# Side-chain replacements in a nanobody designed against an HTH LytTR-type domain-containing protein

Target, an HTH LytTR-type domain-containing protein: MMSVALDARNRYEDLDIKKDVIFFRLGAPGLVCFHGTNYNIRKRMTGEQIQELIHDASFFKVGSDCYVNIGRIADIENDRLYFGEKGPESKSLPVSKRNQQTLRSLISSAR

Starting nanobody, numbered sequentially along the chain: EVQLVESGGGVVQPGGSLRLSCAASGFFDSYDPMYWYRQAAGIERELIASINSGGLTYYADSVKGRFTISRDNSENTMYLQMNSLRAEDTGLYYCVKWGDIFEDEIEGNKVWGQGTLVTVSS

Structure prediction before any mutation:
Amino acid sequence: MMSVALDARNRYEDLDIKKDVIFFRLGAPGLVCFHGTNYNIRKRMTGEQIQELIHDASFFKVGSDCYVNIGRIADIENDRLYFGEKGPESKSLPVSKRNQQTLRSLISSAR
Amino acid sequence: EVQLVESGGGVVQPGGSLRLSCAASGFFDSYDPMYWYRQAAGIERELIASINSGGLTYYADSVKGRFTISRDNSENTMYLQMNSLRAEDTGLYYCVKWGDIFEDEIEGNKVWGQGTLVTVSS
């Protein structure tokens, strides 16, 4: 839900990256864009913090600068990853056939 | 920060066509949905169309069948093809996207362009 009541500062401070983020993207040096279903949070991170993030087992690299939260993938269909509802305001990611195979394996063995 | 710049507005006769463009620059994320809003003088801004990065679209009933939204993610550009224009389509047309949240600052809920004026009159 993205509303005016998304008092972003308070919501941002309560954010659990491994639970709430559906994917993140690396942008300009030192900047990471964390995607929720209906919001983005940009955060300045050190190189060390970024290295910890991109090597975290919760995330899987699906593009040159894009890492998906494996636990938030709701469906893989038509060469795209979905994170819930499939409507005109929803986010989705393109995904290669090779990465789909790996992701399906990771999802089935999670736990 | 993202900047949105609309273009393509102008004066057209009823039944005519216009094509609006919206160019995004700065920290634009191509995976975000994008929106067209319009505003006639003295009334609220109206969501008329949206498109997500996967190409799924929404249209308000007032424009459905006459307007077509599209986007080019590689150029960070969105378009609105407006056909069969009517006097009630007159207004200021805005390109919109979600605002980003920085860790200790809020850009607001939405980022708006300056708008491009469409006038449909005989």
């Amino acid at each position: 839900m993205m509303s005016v009541a998304l008092d972003a500062r308070n919501r941002y401070e309560d954010l659990d990256i491994k639970k709430d983020v559906i994917f993140f993207r690396l942008g300009a040096p030192g900047l990471v864009c964390f995607h929720g279903t209906n919001y983005n949070i940009r955060k300045r991170m050190t190189g060390e913090q970024i290295q910890e993030l991109i090597h975290d087992a919760s995330f899987f690299k699906v593009g040159s600068d894009c890492y998906v939260n494996i636990g938030r993938i709701a469906d893989i269909e038509n060469d795209r990853l979905y994170f819930g509802e499939k409507g005109p305001e929803s986010k989705s990611l393109p995904v290669s056939k090779r990465n789909q195979q790996t992701l399906r394996s990771l999802i089935s063995s999670a736990r | 920060e993202v900047q949105l710049v609309e273009s393509g507005g102008g004066v057209v006769q009823p039944g005519g066509s216009l094509r609006l463009s919206c160019a995004a620059s700065g920290f634009f994320d191509s995976y975000d949905p994008m929106y067209w809003y319009r505003q006639a003088a003295g009334i609220e801004r109206e969501l008329i169309a949206s498109i997500n990065s996967g190409g799924l679209t929404y249209y308000a009933d007032s424009v459905k069948g006459r307007f077509t939204i599209s986007r080019d993610n590689s150029e960070n550009t969105m378009y609105l093809q407006m056909n069969s224009l009517r006097a009630e389509d007159t207004g200021l047309y805005y390109c919109v996207k979600w605002g980003d949240i920085f860790e200790d600052e809020i850009e607001g809920n939405k980022v708006w362009g300056q708008g491009t004026l469409v006038t449909v009159s005989s």

All structures and binding effects here are computed predictions that only experiments could confirm.

## Round 1: E to P at position 107

This CDR3 replacement ranked worse than the starting design, which remained the reference. Neither glutamate nor proline kept a steady contact with the target, although binder N52 gained a hydrogen bond to target S90. The contacts did not explain the decline.

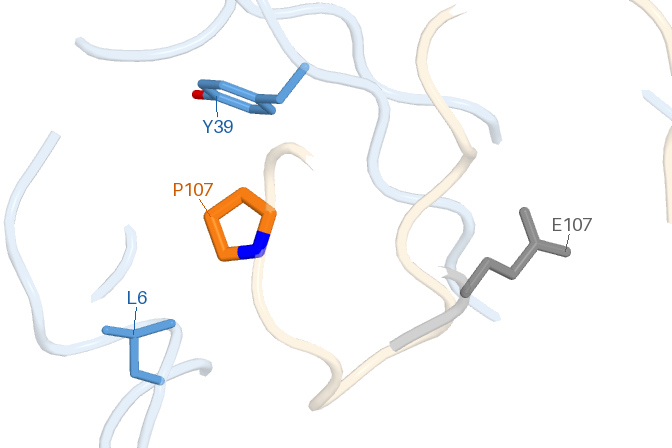
E to P at position 107 near target L6 and Y39, with the old binder overlaid on the new pose (old side chain gray, new orange, target residues blue). Only one of the repeated predictions is pictured each time, with dashes for its possible hydrogen bonds; the text goes by what most predictions agree on, which may be fewer bonds.

## Round 2: Y to F at position 31

Phenylalanine at this CDR1 position was predicted to be damaging. Binder Y31 had rested against target F23, R25, L93 and P94, whereas the variant could not be placed reliably. Since only the hydroxyl was removed, the site appeared to favor more than an aromatic ring alone.

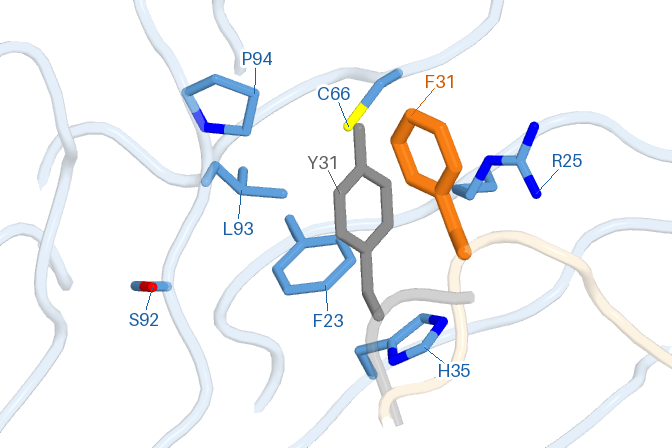
Y to F at position 31, with target F23, R25, L93 and P94.

## Round 3: D to Y at position 29

The tyrosine variant ranked worse. In CDR1, D29 had formed a salt bridge with target R25 and a hydrogen bond to target H35. No dependable model of the new complex emerged, plausibly because a bulky neutral ring could not reproduce that charge pairing.

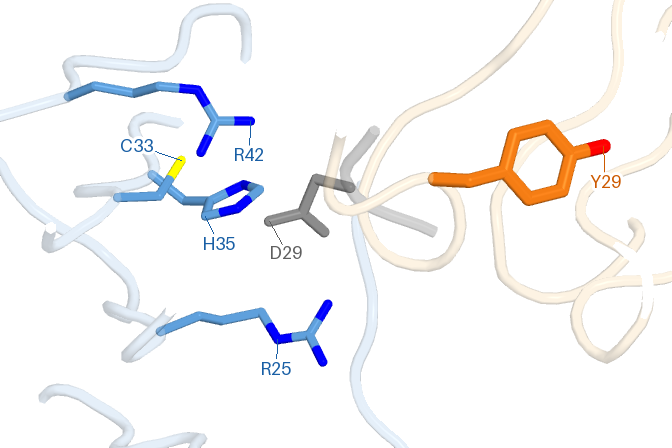
D to Y at position 29, overlaid on the earlier pose beside target R25 and H35.

## Round 4: N to R at position 52

Arginine in CDR2 was predicted to be advantageous, and this variant became the reference. Like the asparagine, R52 lay against target P88 and hydrogen-bonded to the backbone of target G87 and S90. It gave up a backbone-to-backbone bond with P88 but added a hydrogen bond to S90. Its reach and multiple donors may have suited the oxygen atoms of this loop.

The pose also shifted. Binder Y31 gained contact with target C66, and binder D32 with target H35. Binder Y35 moved its hydrogen bond to the backbone of target E89, while binder P33 and L56 lost contacts with the same loop.

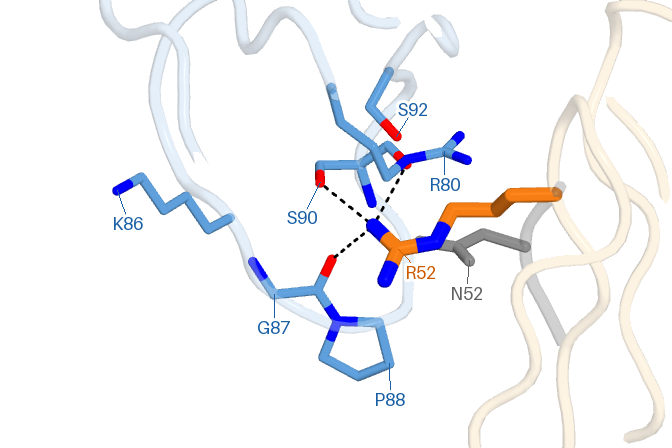
N to R at position 52, with target G87, P88 and S90.

## Round 5: Y to N at position 35 and W to S at position 98

Together, these replacements ranked far worse than the new reference. Y35 in CDR1 had engaged target E89, and W98 in CDR3 had lain against target N38 and K91. The variant's placement was uncertain. Losing two broad aromatic surfaces was a likely cause, but their effects could not be separated.

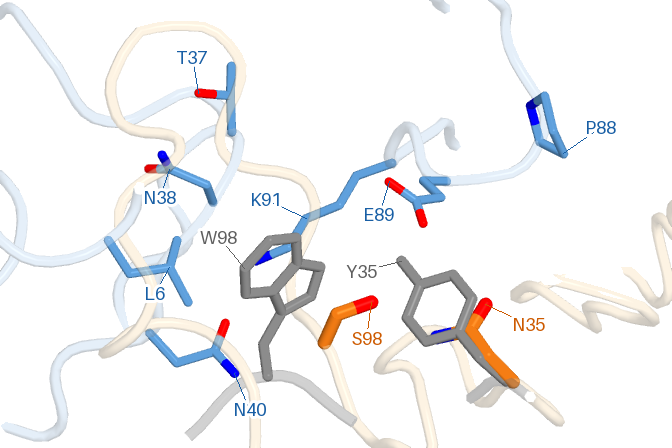
Y to N at position 35 and W to S at position 98, overlaid on the earlier pose near target N38, E89 and K91.

## Round 6: Y to Q at position 31

Glutamine was predicted to be severely damaging. The binder's tyrosine had touched target F23, R25, C66 and L93, of which Q31 kept only R25. New contacts from binder D29 and S53 to that arginine did not compensate. A flexible polar amide was probably a poor cover for this largely hydrophobic patch.

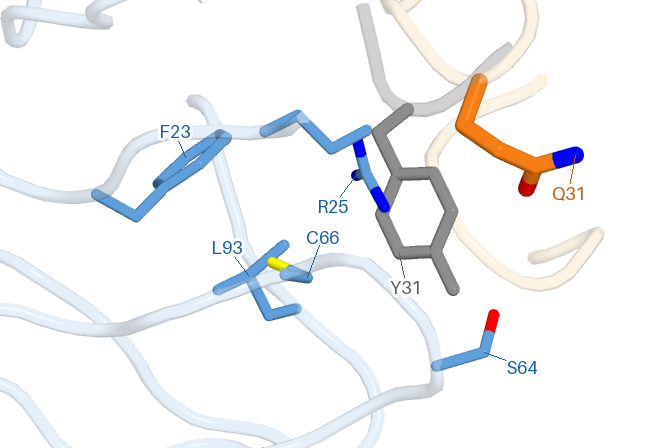
Y to Q at position 31, with target F23, R25, C66 and L93.

## Round 7: D to V at position 29 and W to V at position 98

This pair ranked far worse, and no reliable pose was found. Valine lacked both the carboxylate that had engaged target R25 and H35 and the large ring that had met target N38 and K91. Either loss, or both, could have been responsible.

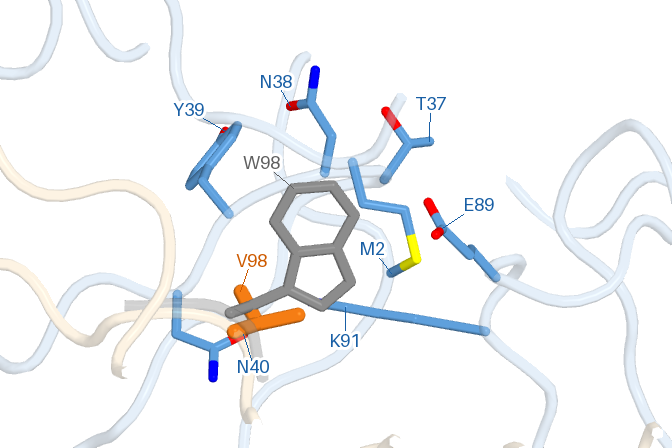
W to V at position 98, with target N38 and K91.

## Round 8: I to E at position 101 and E to P at position 107

The two CDR3 replacements ranked better, and both entered the reference. Binder E101 lost the isoleucine's packing against target Y12 and I41 but preserved its backbone hydrogen bonds with target strand residues N40 and R42. Binder P107 settled against target Y39, while binder D100 gained contact with target N40 and a salt bridge to R42.

The same proline had ranked worse in round 1, so its effect may have depended on E101 or R52, or E101 may have outweighed its cost. Neither replacement could be credited alone.

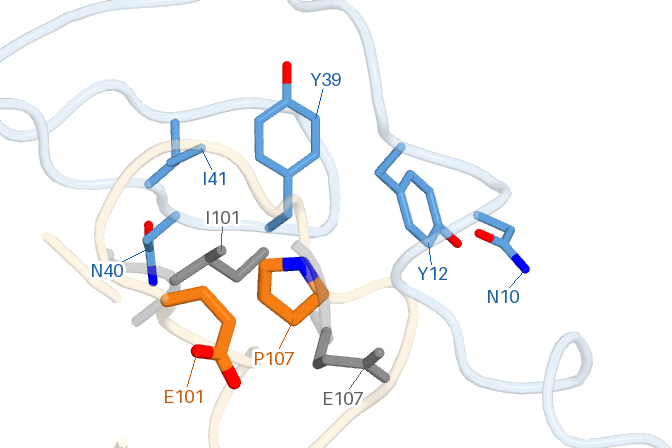
I to E at position 101 and E to P at position 107, with target Y12, Y39, N40 and I41.

## Round 9: Y to L at position 58

With leucine at this CDR2 position, the design ranked far worse. Binder Y58 had packed against target P88, which L58 only grazed, and binder S50 and R52 lost contacts with that loop despite one new hydrogen bond from R52. Aromatic rings often pair well with proline, and this pairing may have steadied its neighbors.

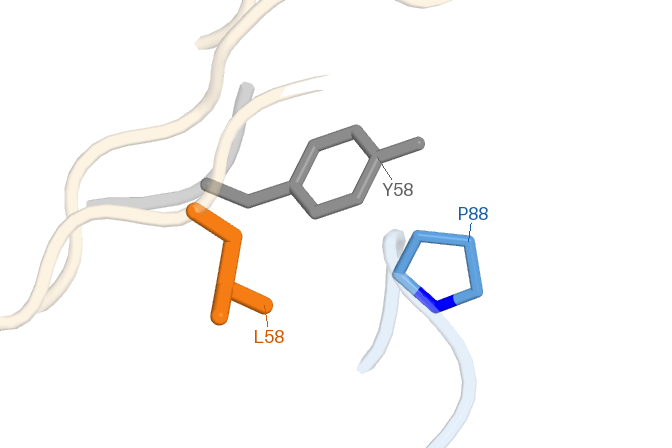
Y to L at position 58, beside target P88.

## Round 10: K to Q at position 110

This CDR3 replacement was predicted to be strongly damaging. Binder K110 had formed a salt bridge with target E89, whereas neutral glutamine found no lasting partner. The pose shifted, and binder R52, D100 and E103 each lost an interaction, suggesting that the charge pair had helped orient the nanobody.

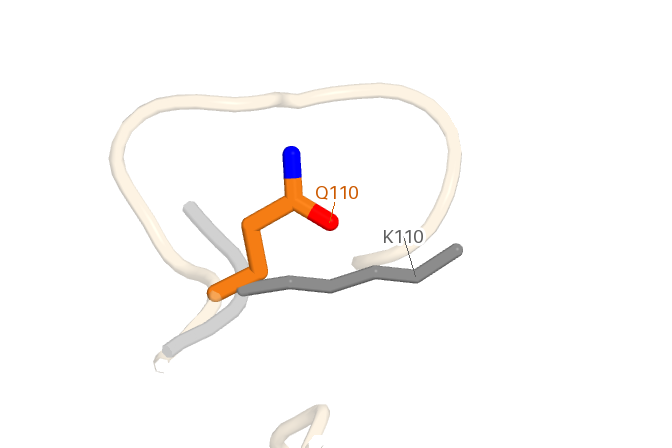
K to Q at position 110, with the old binder overlaid on the new pose.

## Round 11: Y to R at position 58 and D to P at position 100

The combination ranked far worse and yielded no trustworthy pose. It removed the CDR2 ring beside target P88 and the CDR3 carboxylate paired with target R42. Proline might also have distorted the binder's backbone along the target strand, although the blame could not be apportioned.

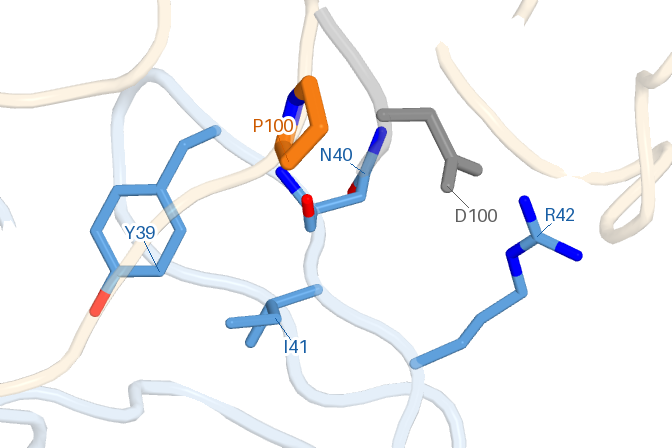
D to P at position 100, overlaid on the earlier pose near target N40 and R42.

## Round 12: D to L at position 32

Leucine here in CDR1 was predicted to be highly damaging. It still touched target H35, N40 and K91, but lacked the aspartate's hydrogen bond to N40 and salt bridge with K91. Filling this polar site was apparently no substitute for matching its chemistry.

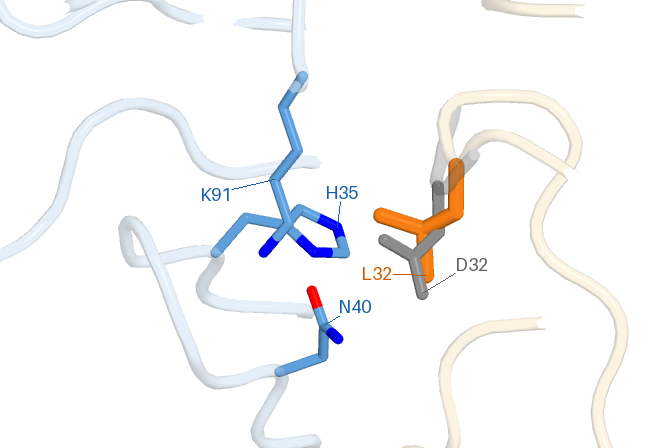
D to L at position 32, with target H35, N40 and K91.

## Round 13: D to G at position 104

The glycine variant ranked better and was carried forward as the reference. In CDR3, D104 had only brushed target Y12 and I41, and G104 scarcely reached I41. Next door, however, binder E103 gained contact with target K43. Glycine's backbone freedom may have let the loop fit the target strand more comfortably.

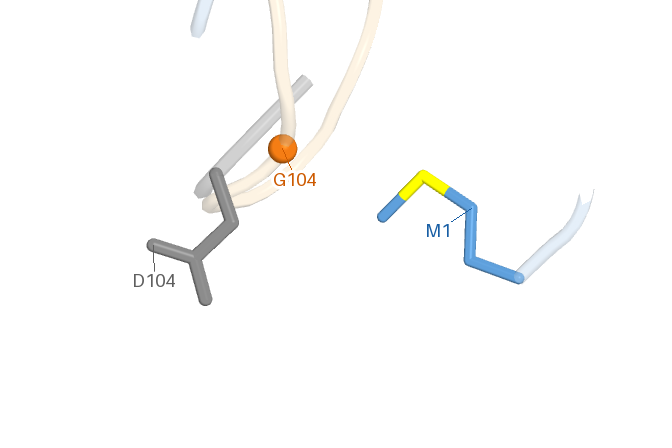
D to G at position 104, with target M1.

## Round 14: S to I at position 53

Isoleucine in CDR2 was predicted to be tolerated, ranking about level with the reference, and was not retained. It kept the backbone hydrogen bond to target R80 and added contact with target L93, while binder P107 lost contact with target I41. The gain and loss may have offset each other.

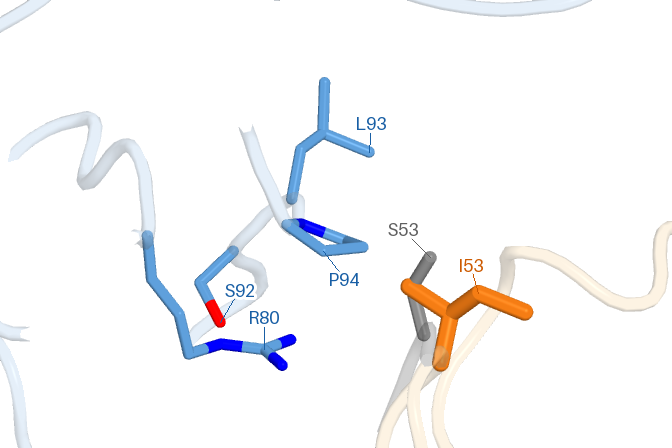
S to I at position 53, with target R80 and L93.

## Round 15: D to G at position 29

Removing this CDR1 side chain was predicted to be damaging. The aspartate had engaged target R25, C33 and H35, but glycine only skimmed R25. Binder D32 also lost its salt bridge with target K91. Since both a larger and a smaller residue ranked worse here, the carboxylate probably mattered more than size.

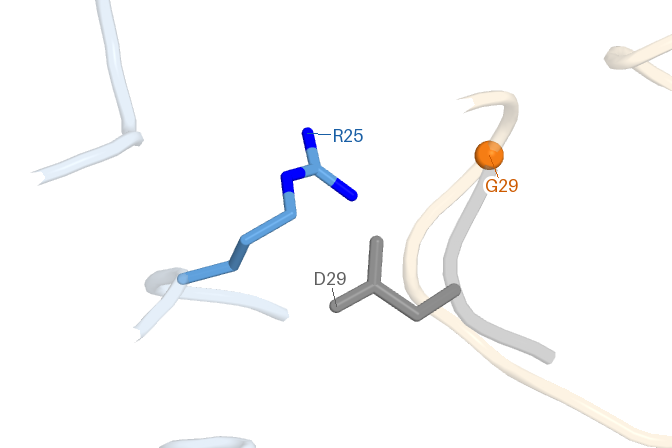
D to G at position 29 near target R25, with the old binder overlaid on the new pose.

## Round 16: L to I at position 56 and W to L at position 98

This variant ranked far worse. Binder I56 in CDR2 still met target R80, and binder L98 in CDR3 still met target N38 and K91, so the contacts offered no explanation. Every variant lacking W98 had ranked far worse, hinting that its large ring mattered, but each had carried a second replacement.

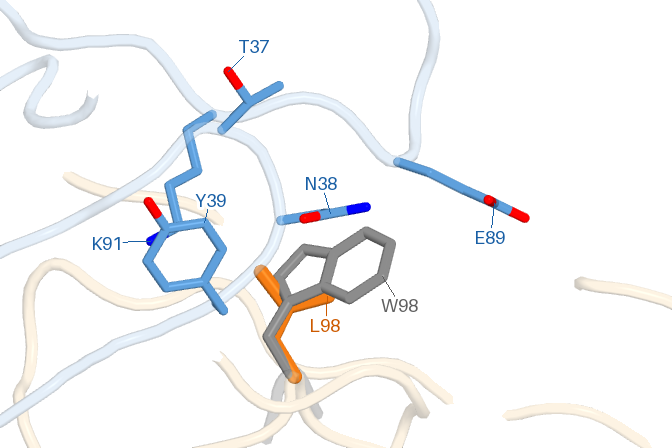
W to L at position 98, with target N38 and K91.

## Round 17: S to W at position 50 and G to M at position 108

These replacements were predicted to be very damaging together. W50 in CDR2 kept a hydrogen bond to the backbone of target P88 and packed against that residue, and binder R52 and D100 gained hydrogen bonds. However, binder R52 and Y58 lost their packing against P88, as did binder L47 against target E89.

Tryptophan may have crowded out its neighbors. Position 108 in CDR3 had no stable target contact before or after, but losing glycine could also have strained that loop.

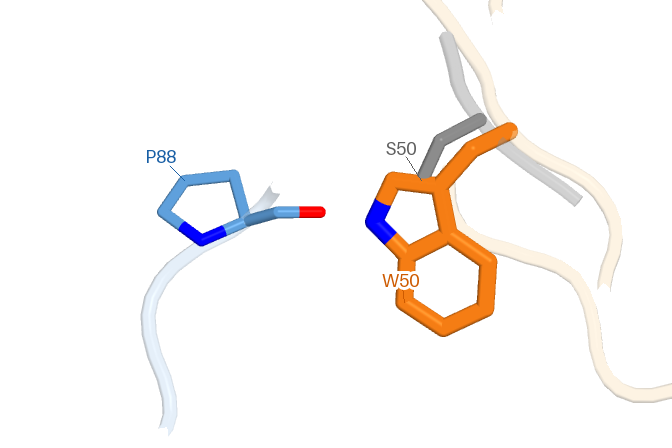
S to W at position 50, beside target P88.

## The final design

The round 13 variant was the best overall and ranked far better than the start, with a confidently predicted interface. It carried N to R at position 52, I to E at position 101, D to G at position 104 and E to P at position 107.

Final nanobody: EVQLVESGGGVVQPGGSLRLSCAASGFFDSYDPMYWYRQAAGIERELIASIRSGGLTYYADSVKGRFTISRDNSENTMYLQMNSLRAEDTGLYYCVKWGDEFEGEIPGNKVWGQGTLVTVSS

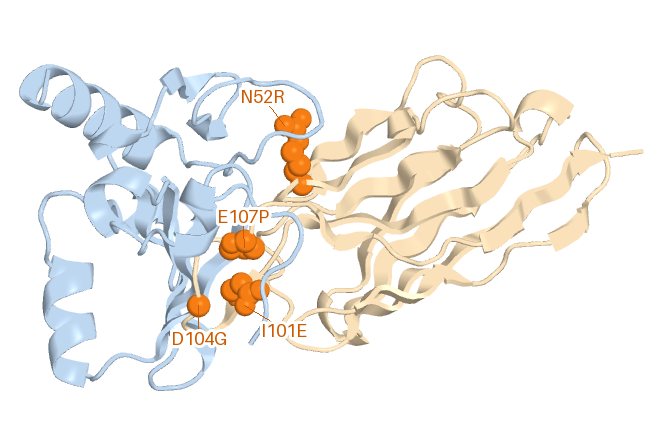
The final complex, with the target pale blue, the binder pale orange and side chains that differ from the start as orange spheres.

## What this target wants from a binder

In CDR1, the predictions favored tyrosine at position 31 against target F23, R25, C66 and L93. They also favored aspartates at positions 29 and 32, paired with target R25 and K91 respectively.

Around the target's G87 to S90 loop, they favored arginine at binder position 52 for hydrogen bonding, an aromatic ring at 58 against target P88, and a positive charge at 110 opposite target E89.

Along the target strand bearing N40 and R42, the favored CDR3 paired through its backbone, with glycine at 104 and the combination of E101 and P107. Keeping binder Y35, W98, D100 and small residues at 50 and 108 also appeared preferable, though only paired replacements supported this.

The predictions disfavored removing salt bridges, trimming aromatic side chains at the interface and, less certainly, crowding target P88. An extra hydrophobic contact, as at binder position 53, did not by itself improve predicted binding.